Client: A tryptophan in a glycine-rich helix marks this site on an EthD domain-containing protein from Dothideomycetes. The binder is a nanobody.

The target sequence is: MAGAQVIVAYPRNKDSTFNKEYYLSTHMPLVAKYWKKHGLKSYAVTELQADAPYSYSVVMEFESYEGWGAAGGDANTKEVMEDIKNFSNEHPVLLHGNVIGRETV

The starting nanobody is: QWQLVESGGGLVQAGGSLRLSCTASGFTVRLSIIGWYRQTAGNEREWVAFIFISGSTAYADSVKGRFTISRDNAKNTVYLQMNSLKPEDTAVYYCATFWTVGSAVYSWGQGTPVTVSS

Predicted structure:
């Protein structure tokens, strides 16, 4: 029921690069591999419209905020962070919080 | 040369209080997400608390109401005030950052041991 969301968004600047094939085939599977035990339930990657100030984003759903906190403390998380250079030349924005409403319409 | 140094650990009786400090060098705590974690032998690190760039905070259920994370930007230091301590709070306490504006900093301190006796 309750859960947490973590949103990562990659800035769009003149010289920004983003390897979406690597992100989908390698990076996000690596994230899922390491963070599943911490309650990562799903993720959705979005290629944002060309006029947006961000080019790509991911929304990760965690079972709990405590699970997200635990993911930060995983010894394998260093590998996840170090992998960013393999698909992006930008420092992404990180947003996170508790889910306070959820509905299917 | 990003560095985090914890201090303030020690031996304290159950019901007591202790304040841990985490001082950063090479980056600014105001622009960083700083967390406290703790670890007992043979176990993975357990998340305790975060302080975010905005100054807002989050706590693990096991410490809510007893522990308070705060920061002093002028001293580039984050604190963990631990009240109403229990023997199960015995652990090595680490501060860490994995996010700062403008840099992908992933850094851990060396840890400060806390022992809570009965």
């Amino acid at each position: 029921m309750a859960g947490a969301q973590v949103i990562v968004a990659y800035p769009r600047n003149k010289d920004s690069t983003f390897n979406k094939e690597y992100y989908l085939s390698t990076h996000m599977p690596l994230v899922a591999k390491y963070w599943k035990k911490h309650g990562l339930k799903s993720y959705a990657v979005t290629e944002l419209q060309a006029d947006a100030p961000y080019s790509y984003s991911v929304v990760m759903e965690f079972e709990s905020y405590e699970g997200w906190g635990a993911a930060g403390g995983d010894a394998n998380t260093k590998e996840v962070m170090e992998d960013i250079k393999n698909f992006s030349n930008e420092h992404p924005v990180l947003l996170h919080g508790n889910v306070i409403g959820r509905e299917t319409v | 040369q990003w560095q985090l140094v914890e201090s303030g650990g020690g031996l304290v009786q159950a019901g007591g209080s202790l304040r841990l400090s985490c001082t950063a060098s090479g980056f600014t705590v105001r622009l960083s997400i700083i967390g406290w974690y703790r670890q007992t032998a043979g176990n993975e690190r357990e998340w305790v608390a975060f302080i975010f760039i905005s100054g807002s905070t989050a706590y693990a259920d096991s410490v809510k109401g007893r522990f308070t994370i705060s920061r002093d930007n002028a001293k580039n230091t984050v604190y963990l005030q631990m009240n109403s301590l229990k023997p199960e709070d015995t652990a090595v306490y680490y501060c860490a950052t994995f996010w700062t504006v403008g840099s992908a900093v992933y850094s851990w301190g060396q840890g400060t041991p806390v022992t809570v006796s009965s």

How do they meet?

Consultant: The structures and binding effects here may be plausible, but all are computed and none is measured. Numbering runs sequentially along each chain, following no antibody scheme.

The nanobody's framework residues Tyr37, Trp47 and Trp108 lie along the target helix from Tyr65 to Gly73, which holds that tryptophan, Trp68. From the binder's CDR3 loop, Phe98 rests on target Gly72, while Trp99 covers target Pro92, Val93 and Leu94. Each mutant is built on the best design so far, the incumbent, and judged against it.

Client: What happens with Gly102 to Asp and Tyr106 to Gln, both in CDR3?

Consultant: The pair is predicted to be beneficial and becomes the incumbent. Gln106 gives up tyrosine's packing on target Thr77, keeps the contact with Lys78 and the hydrogen bond to the Asp74 backbone, and adds a bond to the Gly72 backbone. A flexible amide may suit that exposed main chain. Position 102 only grazes target His91 either way, though the substitutions cannot be credited separately. Elsewhere, binder Trp99 gains target Met81.

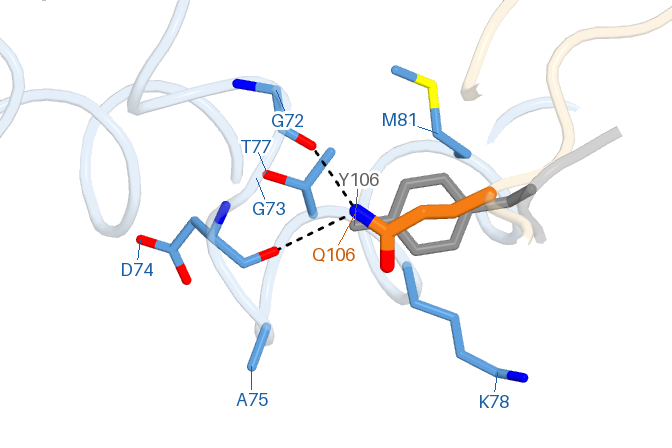
Tyr106 to Gln, with the old side chain gray, the new one orange, and target residues including Gly72, Asp74 and Lys78 blue. Each close-up shows one of several predicted models, with close polar atoms joined by dashes; a bond that most other predictions lack is treated as absent in the text.

Client: And Phe52 to Met in CDR2, with Trp99 to Val in CDR3?

Consultant: This mutant is predicted to be deleterious. In the incumbent, Phe52 lies against target Tyr65 and His96, and Trp99 spans target Met81 and His91 through Leu94. Valine probably cannot cover so broad a surface, but the mutant has no reliable placement, and either change could be responsible.

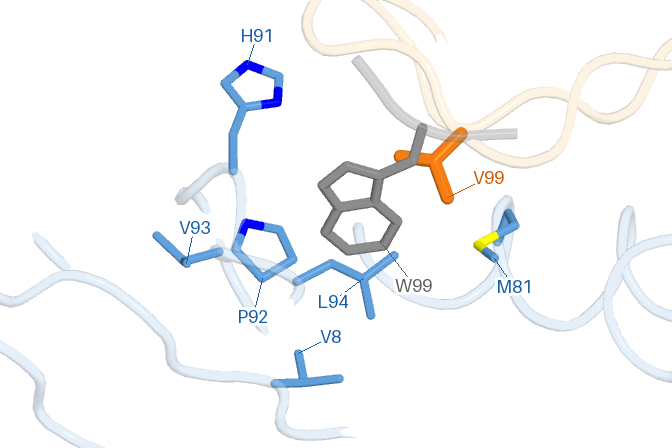
Trp99 to Val beside target Met81, His91, Pro92 and Leu94.

Client: Suppose Trp99 to Val comes with Gln106 to Leu instead?

Consultant: That is also predicted to be deleterious, and how it would dock is unclear. Besides removing the large ring, it takes away the amide that bonds to the target backbone at Gly72 and Asp74, which leucine's side chain cannot replace. Both losses plausibly matter.

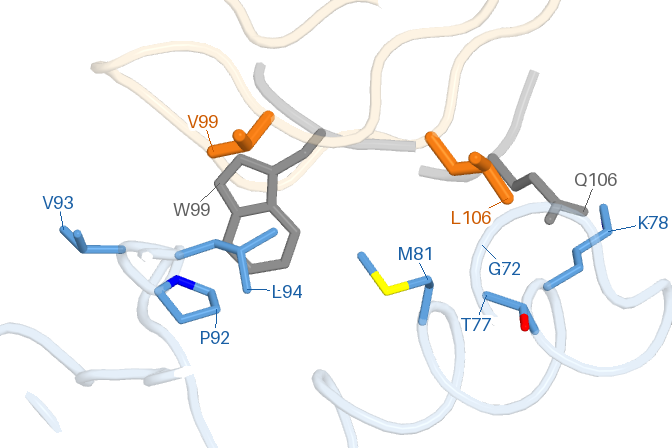
Trp99 to Val and Gln106 to Leu, with target Gly72, Lys78, Met81 and Leu94.

Client: What about Ala58 to Val alone, in CDR2?

Consultant: Valine is predicted to be deleterious. Alanine's methyl group sits against target Tyr65, and a branched side chain may crowd that spot. The mutant's position is too uncertain to confirm this.

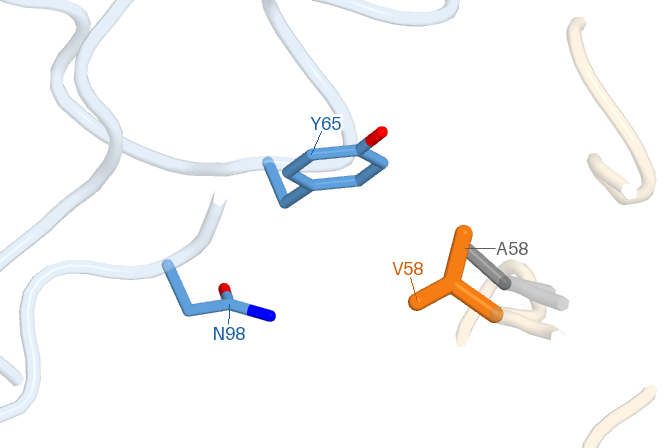
Ala58 to Val near target Tyr65 and Asn98.

Client: And Ala58 to Ser, together with Asp102 to Arg?

Consultant: The prediction is deleterious, so Ala58 and Asp102 stay. Serine still meets target Tyr65, and arginine, like aspartate, hardly reaches target His91. The mutant adds a hydroxyl and reverses a charge, but its contacts do not explain the result.

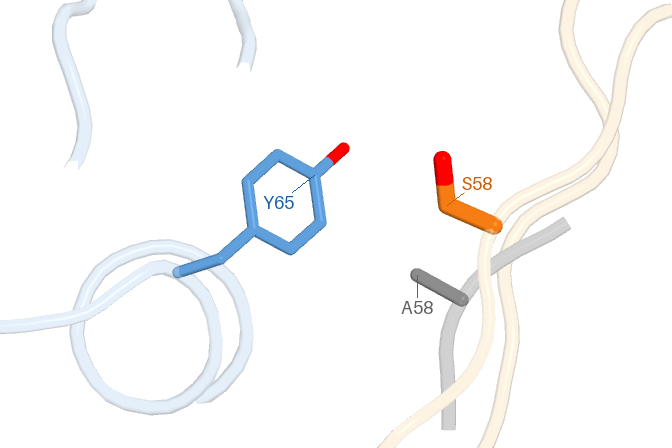
Ala58 to Ser next to target Tyr65.

Client: How do Phe98 to Leu and Ser103 to Phe fare in CDR3?

Consultant: Together they are predicted to be strongly deleterious. The incumbent's Phe98 nestles against target Trp68, Gly72 and Met81, while the Ser103 backbone bonds to target His91. Leucine may fill that hydrophobic patch poorly, and a bulky residue at 103 may disturb the loop, though there is no dependable model of this complex.

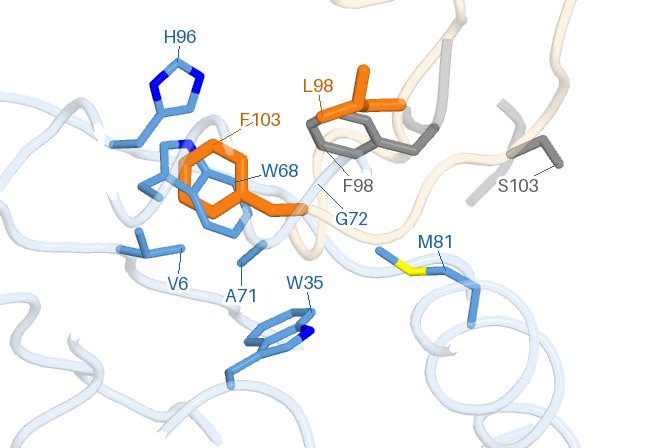
Phe98 to Leu and Ser103 to Phe, overlaid on the incumbent's pose, with target Trp68, Gly72 and Met81.

Client: What of Phe52 to Tyr, with Ala104 to Gly in CDR3?

Consultant: This combination is predicted to be neutral, and the incumbent stands. Tyr52 keeps the packing on target His96 and forms hydrogen bonds to Tyr65 and Trp68, while position 104 stays at the margin. However, binder Glu44 loses its salt bridge to target Lys37, and binder Trp99 and Thr100 lose contact with target His91. The gains and losses may cancel.

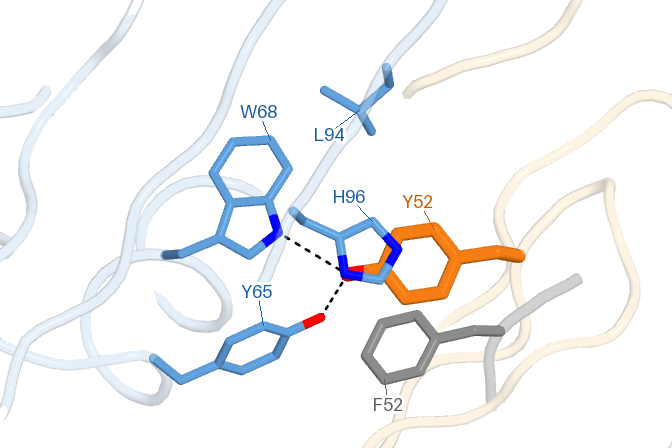
Phe52 to Tyr among target Tyr65, Trp68, Leu94 and His96.

Client: And Phe98 to Leu paired with Val101 to Tyr, also in CDR3?

Consultant: The mutant is predicted to be deleterious, with no trustworthy docking arrangement. Val101 bonds to target His91 through its backbone, which tyrosine could in principle also do. Both mutants carrying Leu98 fall behind, suggesting that the ring against target Trp68 matters, although neither isolates it.

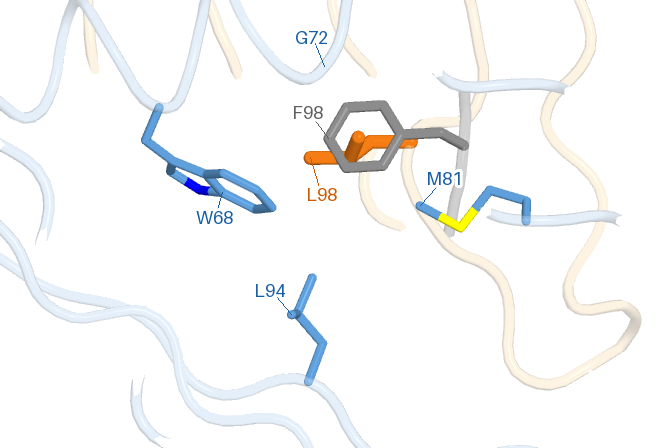
Phe98 to Leu with target Trp68, Gly72, Met81 and Leu94.

Client: What about Ile33 to Leu in CDR1, with Val101 to Lys?

Consultant: These are predicted to be beneficial, and both enter the incumbent. Ile33 packs against target His96, whereas leucine only brushes His96 and Leu94. Lys101 retains the backbone bond to target His91, and binder Phe52 loses its contact with target Tyr65. Nothing in those contacts accounts for the gain.

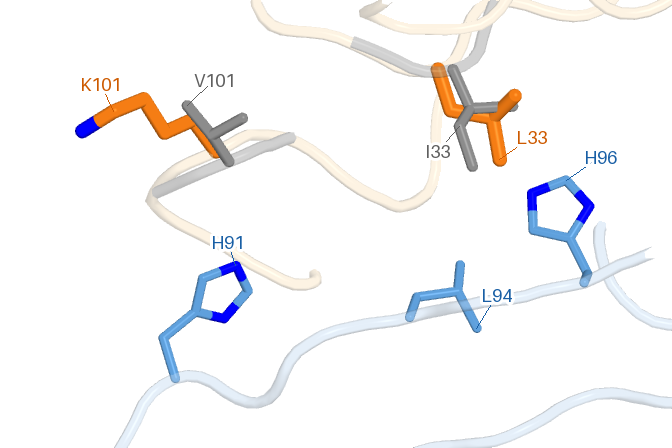
Ile33 to Leu and Val101 to Lys near target His91, Leu94 and His96.

Client: What if Leu33 goes back to Ile, with Lys101 kept?

Consultant: The reversal is predicted to be deleterious, so Leu33 remains. This isolates a preference for leucine, although here both isomers merely skim target Leu94 and His96. Their different branching might affect packing within the nanobody.

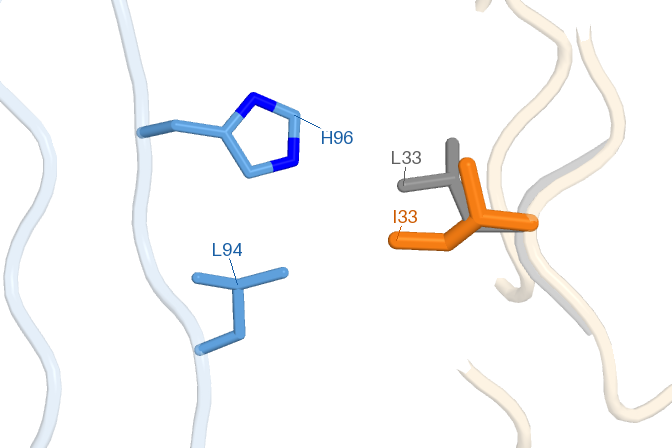
Leu33 to Ile beside target Leu94 and His96.

Client: And Asp102 to Pro?

Consultant: Proline is predicted to be strongly deleterious. Aspartate scarcely touches target His91, so there is little direct contact to lose, yet the mutant cannot be placed with confidence. Proline restricts the backbone and lacks an amide hydrogen, so it may distort the loop that positions its neighbours.

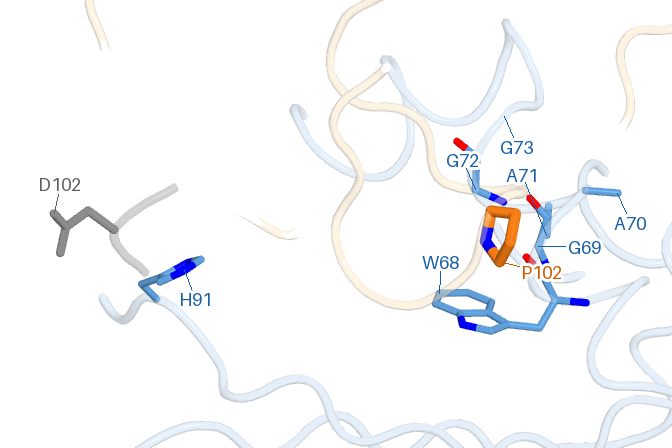
Asp102 to Pro, overlaid on the incumbent's pose, with target Trp68 through Gly73 and His91.

Client: How about Ser103 to Gln and Val105 to Ser, both in CDR3?

Consultant: This mutant is predicted to be beneficial and takes over as the incumbent. Val105 has no consistent target contact, but Ser105 hydrogen-bonds to target Lys78 and Glu82. Gln103 gives up the backbone bond to target His91, while binder Trp99 gains target Ile84. A small hydroxyl seems well matched to this charged helix face, though Ser105 is not assessed alone.

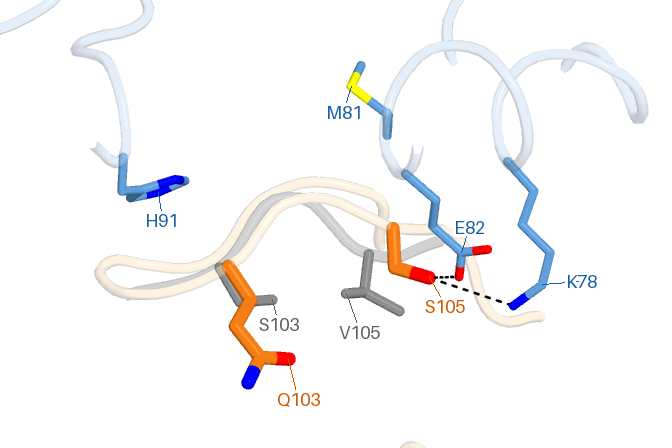
Val105 to Ser and Ser103 to Gln with target Lys78, Met81, Glu82 and His91.

Client: What does Phe52 to Thr do?

Consultant: On its own it is predicted to be beneficial, and Thr52 is carried forward. Phenylalanine leans on target His96, which threonine hardly reaches, so added contact is not the explanation. Perhaps a smaller, more polar residue is easier to accommodate here.

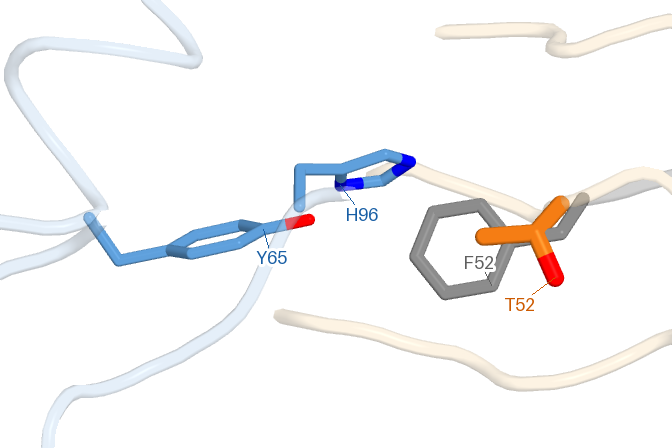
Phe52 to Thr near target Tyr65 and His96.

Client: And Thr52 to Asn, with Phe98 to Tyr?

Consultant: The predicted effect is strongly deleterious. Asn52 gains a hydrogen bond to target His96, and Tyr98 keeps phenylalanine's partners, target Trp68, Gly72 and Met81. But binder Trp99 loses target Ile84, and binder Ser105 loses its bond to target Lys78. An extra hydroxyl in a hydrophobic patch might shift CDR3, though Asn52 could share the blame.

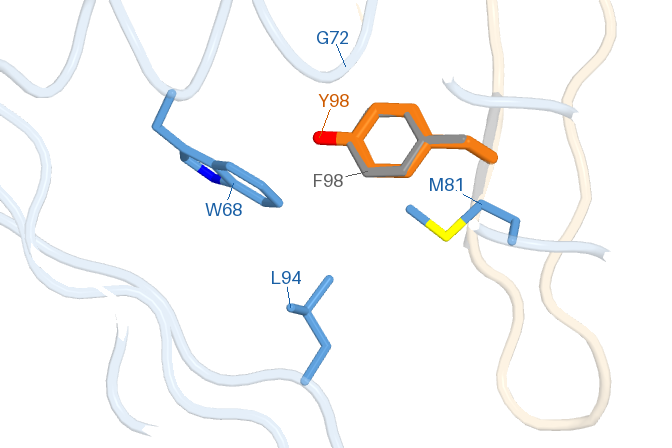
Phe98 to Tyr among target Trp68, Gly72, Met81 and Leu94.

Client: What about Gln106 to Asn?

Consultant: That substitution is predicted to be strongly deleterious. Asparagine still touches target Lys78, but the bonds to the Gly72 and Asp74 backbone disappear. Binder Ser105 also loses its hydrogen bonds, and Trp99 its contact with target Ile84. With one methylene less, the amide apparently falls short of the backbone and no longer anchors the loop.

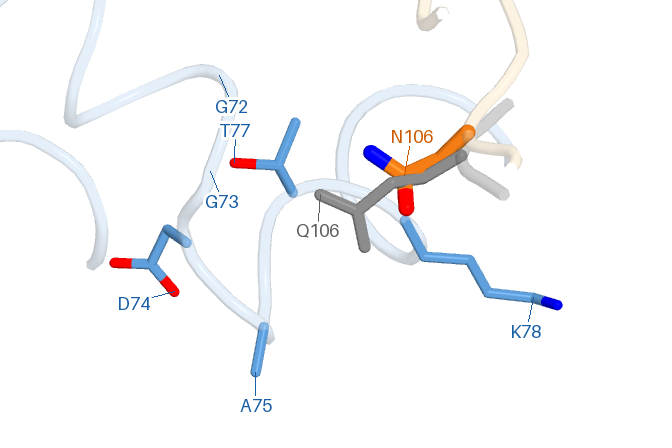
Gln106 to Asn beside target Gly72, Asp74, Thr77 and Lys78.

Client: And Leu33 to Tyr?

Consultant: Tyrosine here is predicted to be strongly deleterious. Unlike leucine, it packs on target Leu94 and His96 and bonds to the Leu94 backbone, and binder Trp99 gains a bond to target His91. These contacts leave the penalty unexplained, and show that a busier interface need not be a better one.

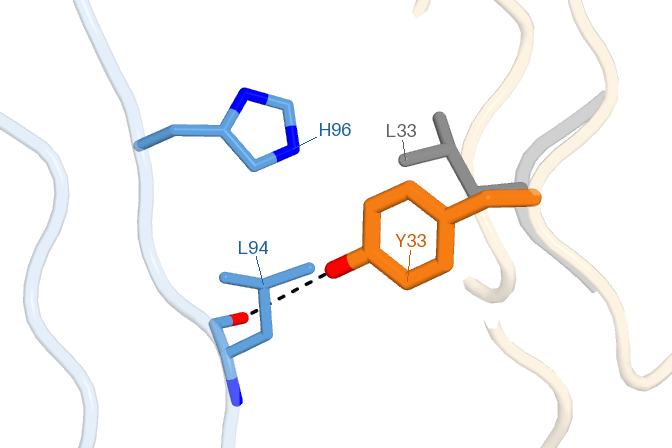
Leu33 to Tyr with target Leu94 and His96.

Client: How do Gln103 to Arg and Gln106 to Tyr compare with the incumbent?

Consultant: They are predicted to be deleterious. Position 103 remains at the fringe of target His91. Tyr106 packs against target Thr77 and Lys78 and bonds to the Asp74 backbone, but misses Gly72. Again, binder Ser105 loses its hydrogen bonds and Trp99 loses target Ile84. This fits a preference for glutamine at 106, without clearing Arg103.

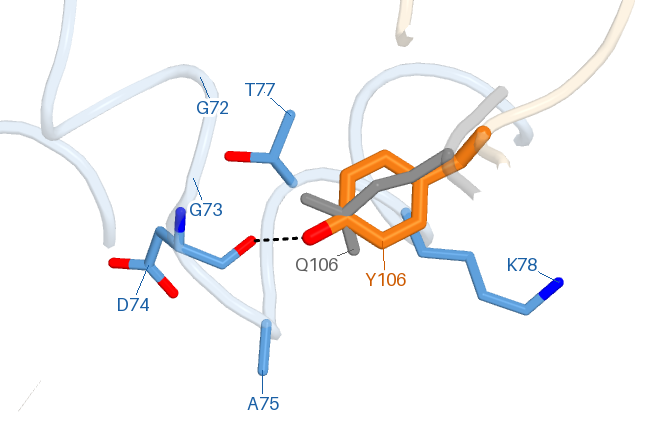
Gln106 to Tyr near target Gly72, Asp74, Thr77 and Lys78.

Client: What happens with Phe98 to Ile and Thr100 to Val in CDR3?

Consultant: This pair is predicted to be deleterious and is not kept. Ile98 retains target Gly72 but loses Trp68 and Met81. Val100 lacks the backbone bond that Thr100 makes to target His91, and binder Trp99 and Lys101 let go of that histidine too. Either substitution might loosen this stretch of the loop.

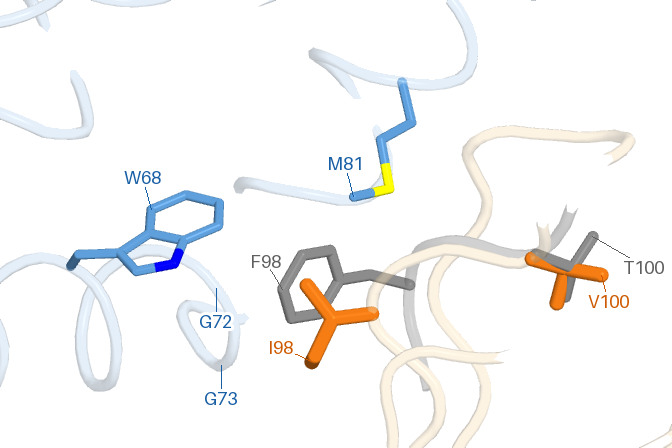
Phe98 to Ile and Thr100 to Val with target Trp68, Gly72, Gly73 and Met81.

Client: Which design is best overall?

Consultant: It is the incumbent carrying Leu33, Thr52, Lys101, Asp102, Gln103, Ser105 and Gln106, which is predicted to be far better than the start and has a confidently modelled interface.

Its sequence is: QWQLVESGGGLVQAGGSLRLSCTASGFTVRLSLIGWYRQTAGNEREWVAFITISGSTAYADSVKGRFTISRDNAKNTVYLQMNSLKPEDTAVYYCATFWTKDQASQSWGQGTPVTVSS

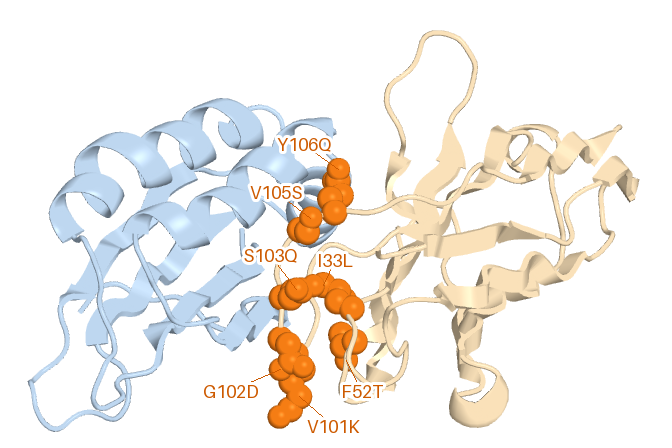
The whole final complex, with the target pale blue, the binder pale orange, and side chains that differ from the start as orange spheres.

Client: So what does this target want from a binder?

Consultant: The predictions favor aromatic side chains along the target's glycine-rich helix. Binder Tyr37, Trp47, Phe50 and Trp108 supply them, although none is varied here. In CDR3, the favored arrangement has Phe98 against target Trp68 and Met81, Trp99 spread from target Met81 to Leu94, and the backbone at 100 and 101 bonded to target His91. On the polar side, binder Gln106 has the reach to bond to the target backbone at Gly72 and Asp74, and a small hydroxyl at 105 appears to suit target Lys78 and Glu82.

Around that core, the predictions favor modest side chains on the binder: Leu33, Thr52 and Ala58. Single substitutions argue against isoleucine or tyrosine at 33, valine at 58, proline at 102 and a shorter amide at 106. Paired substitutions argue, less directly, against replacing the rings at 98 and 99.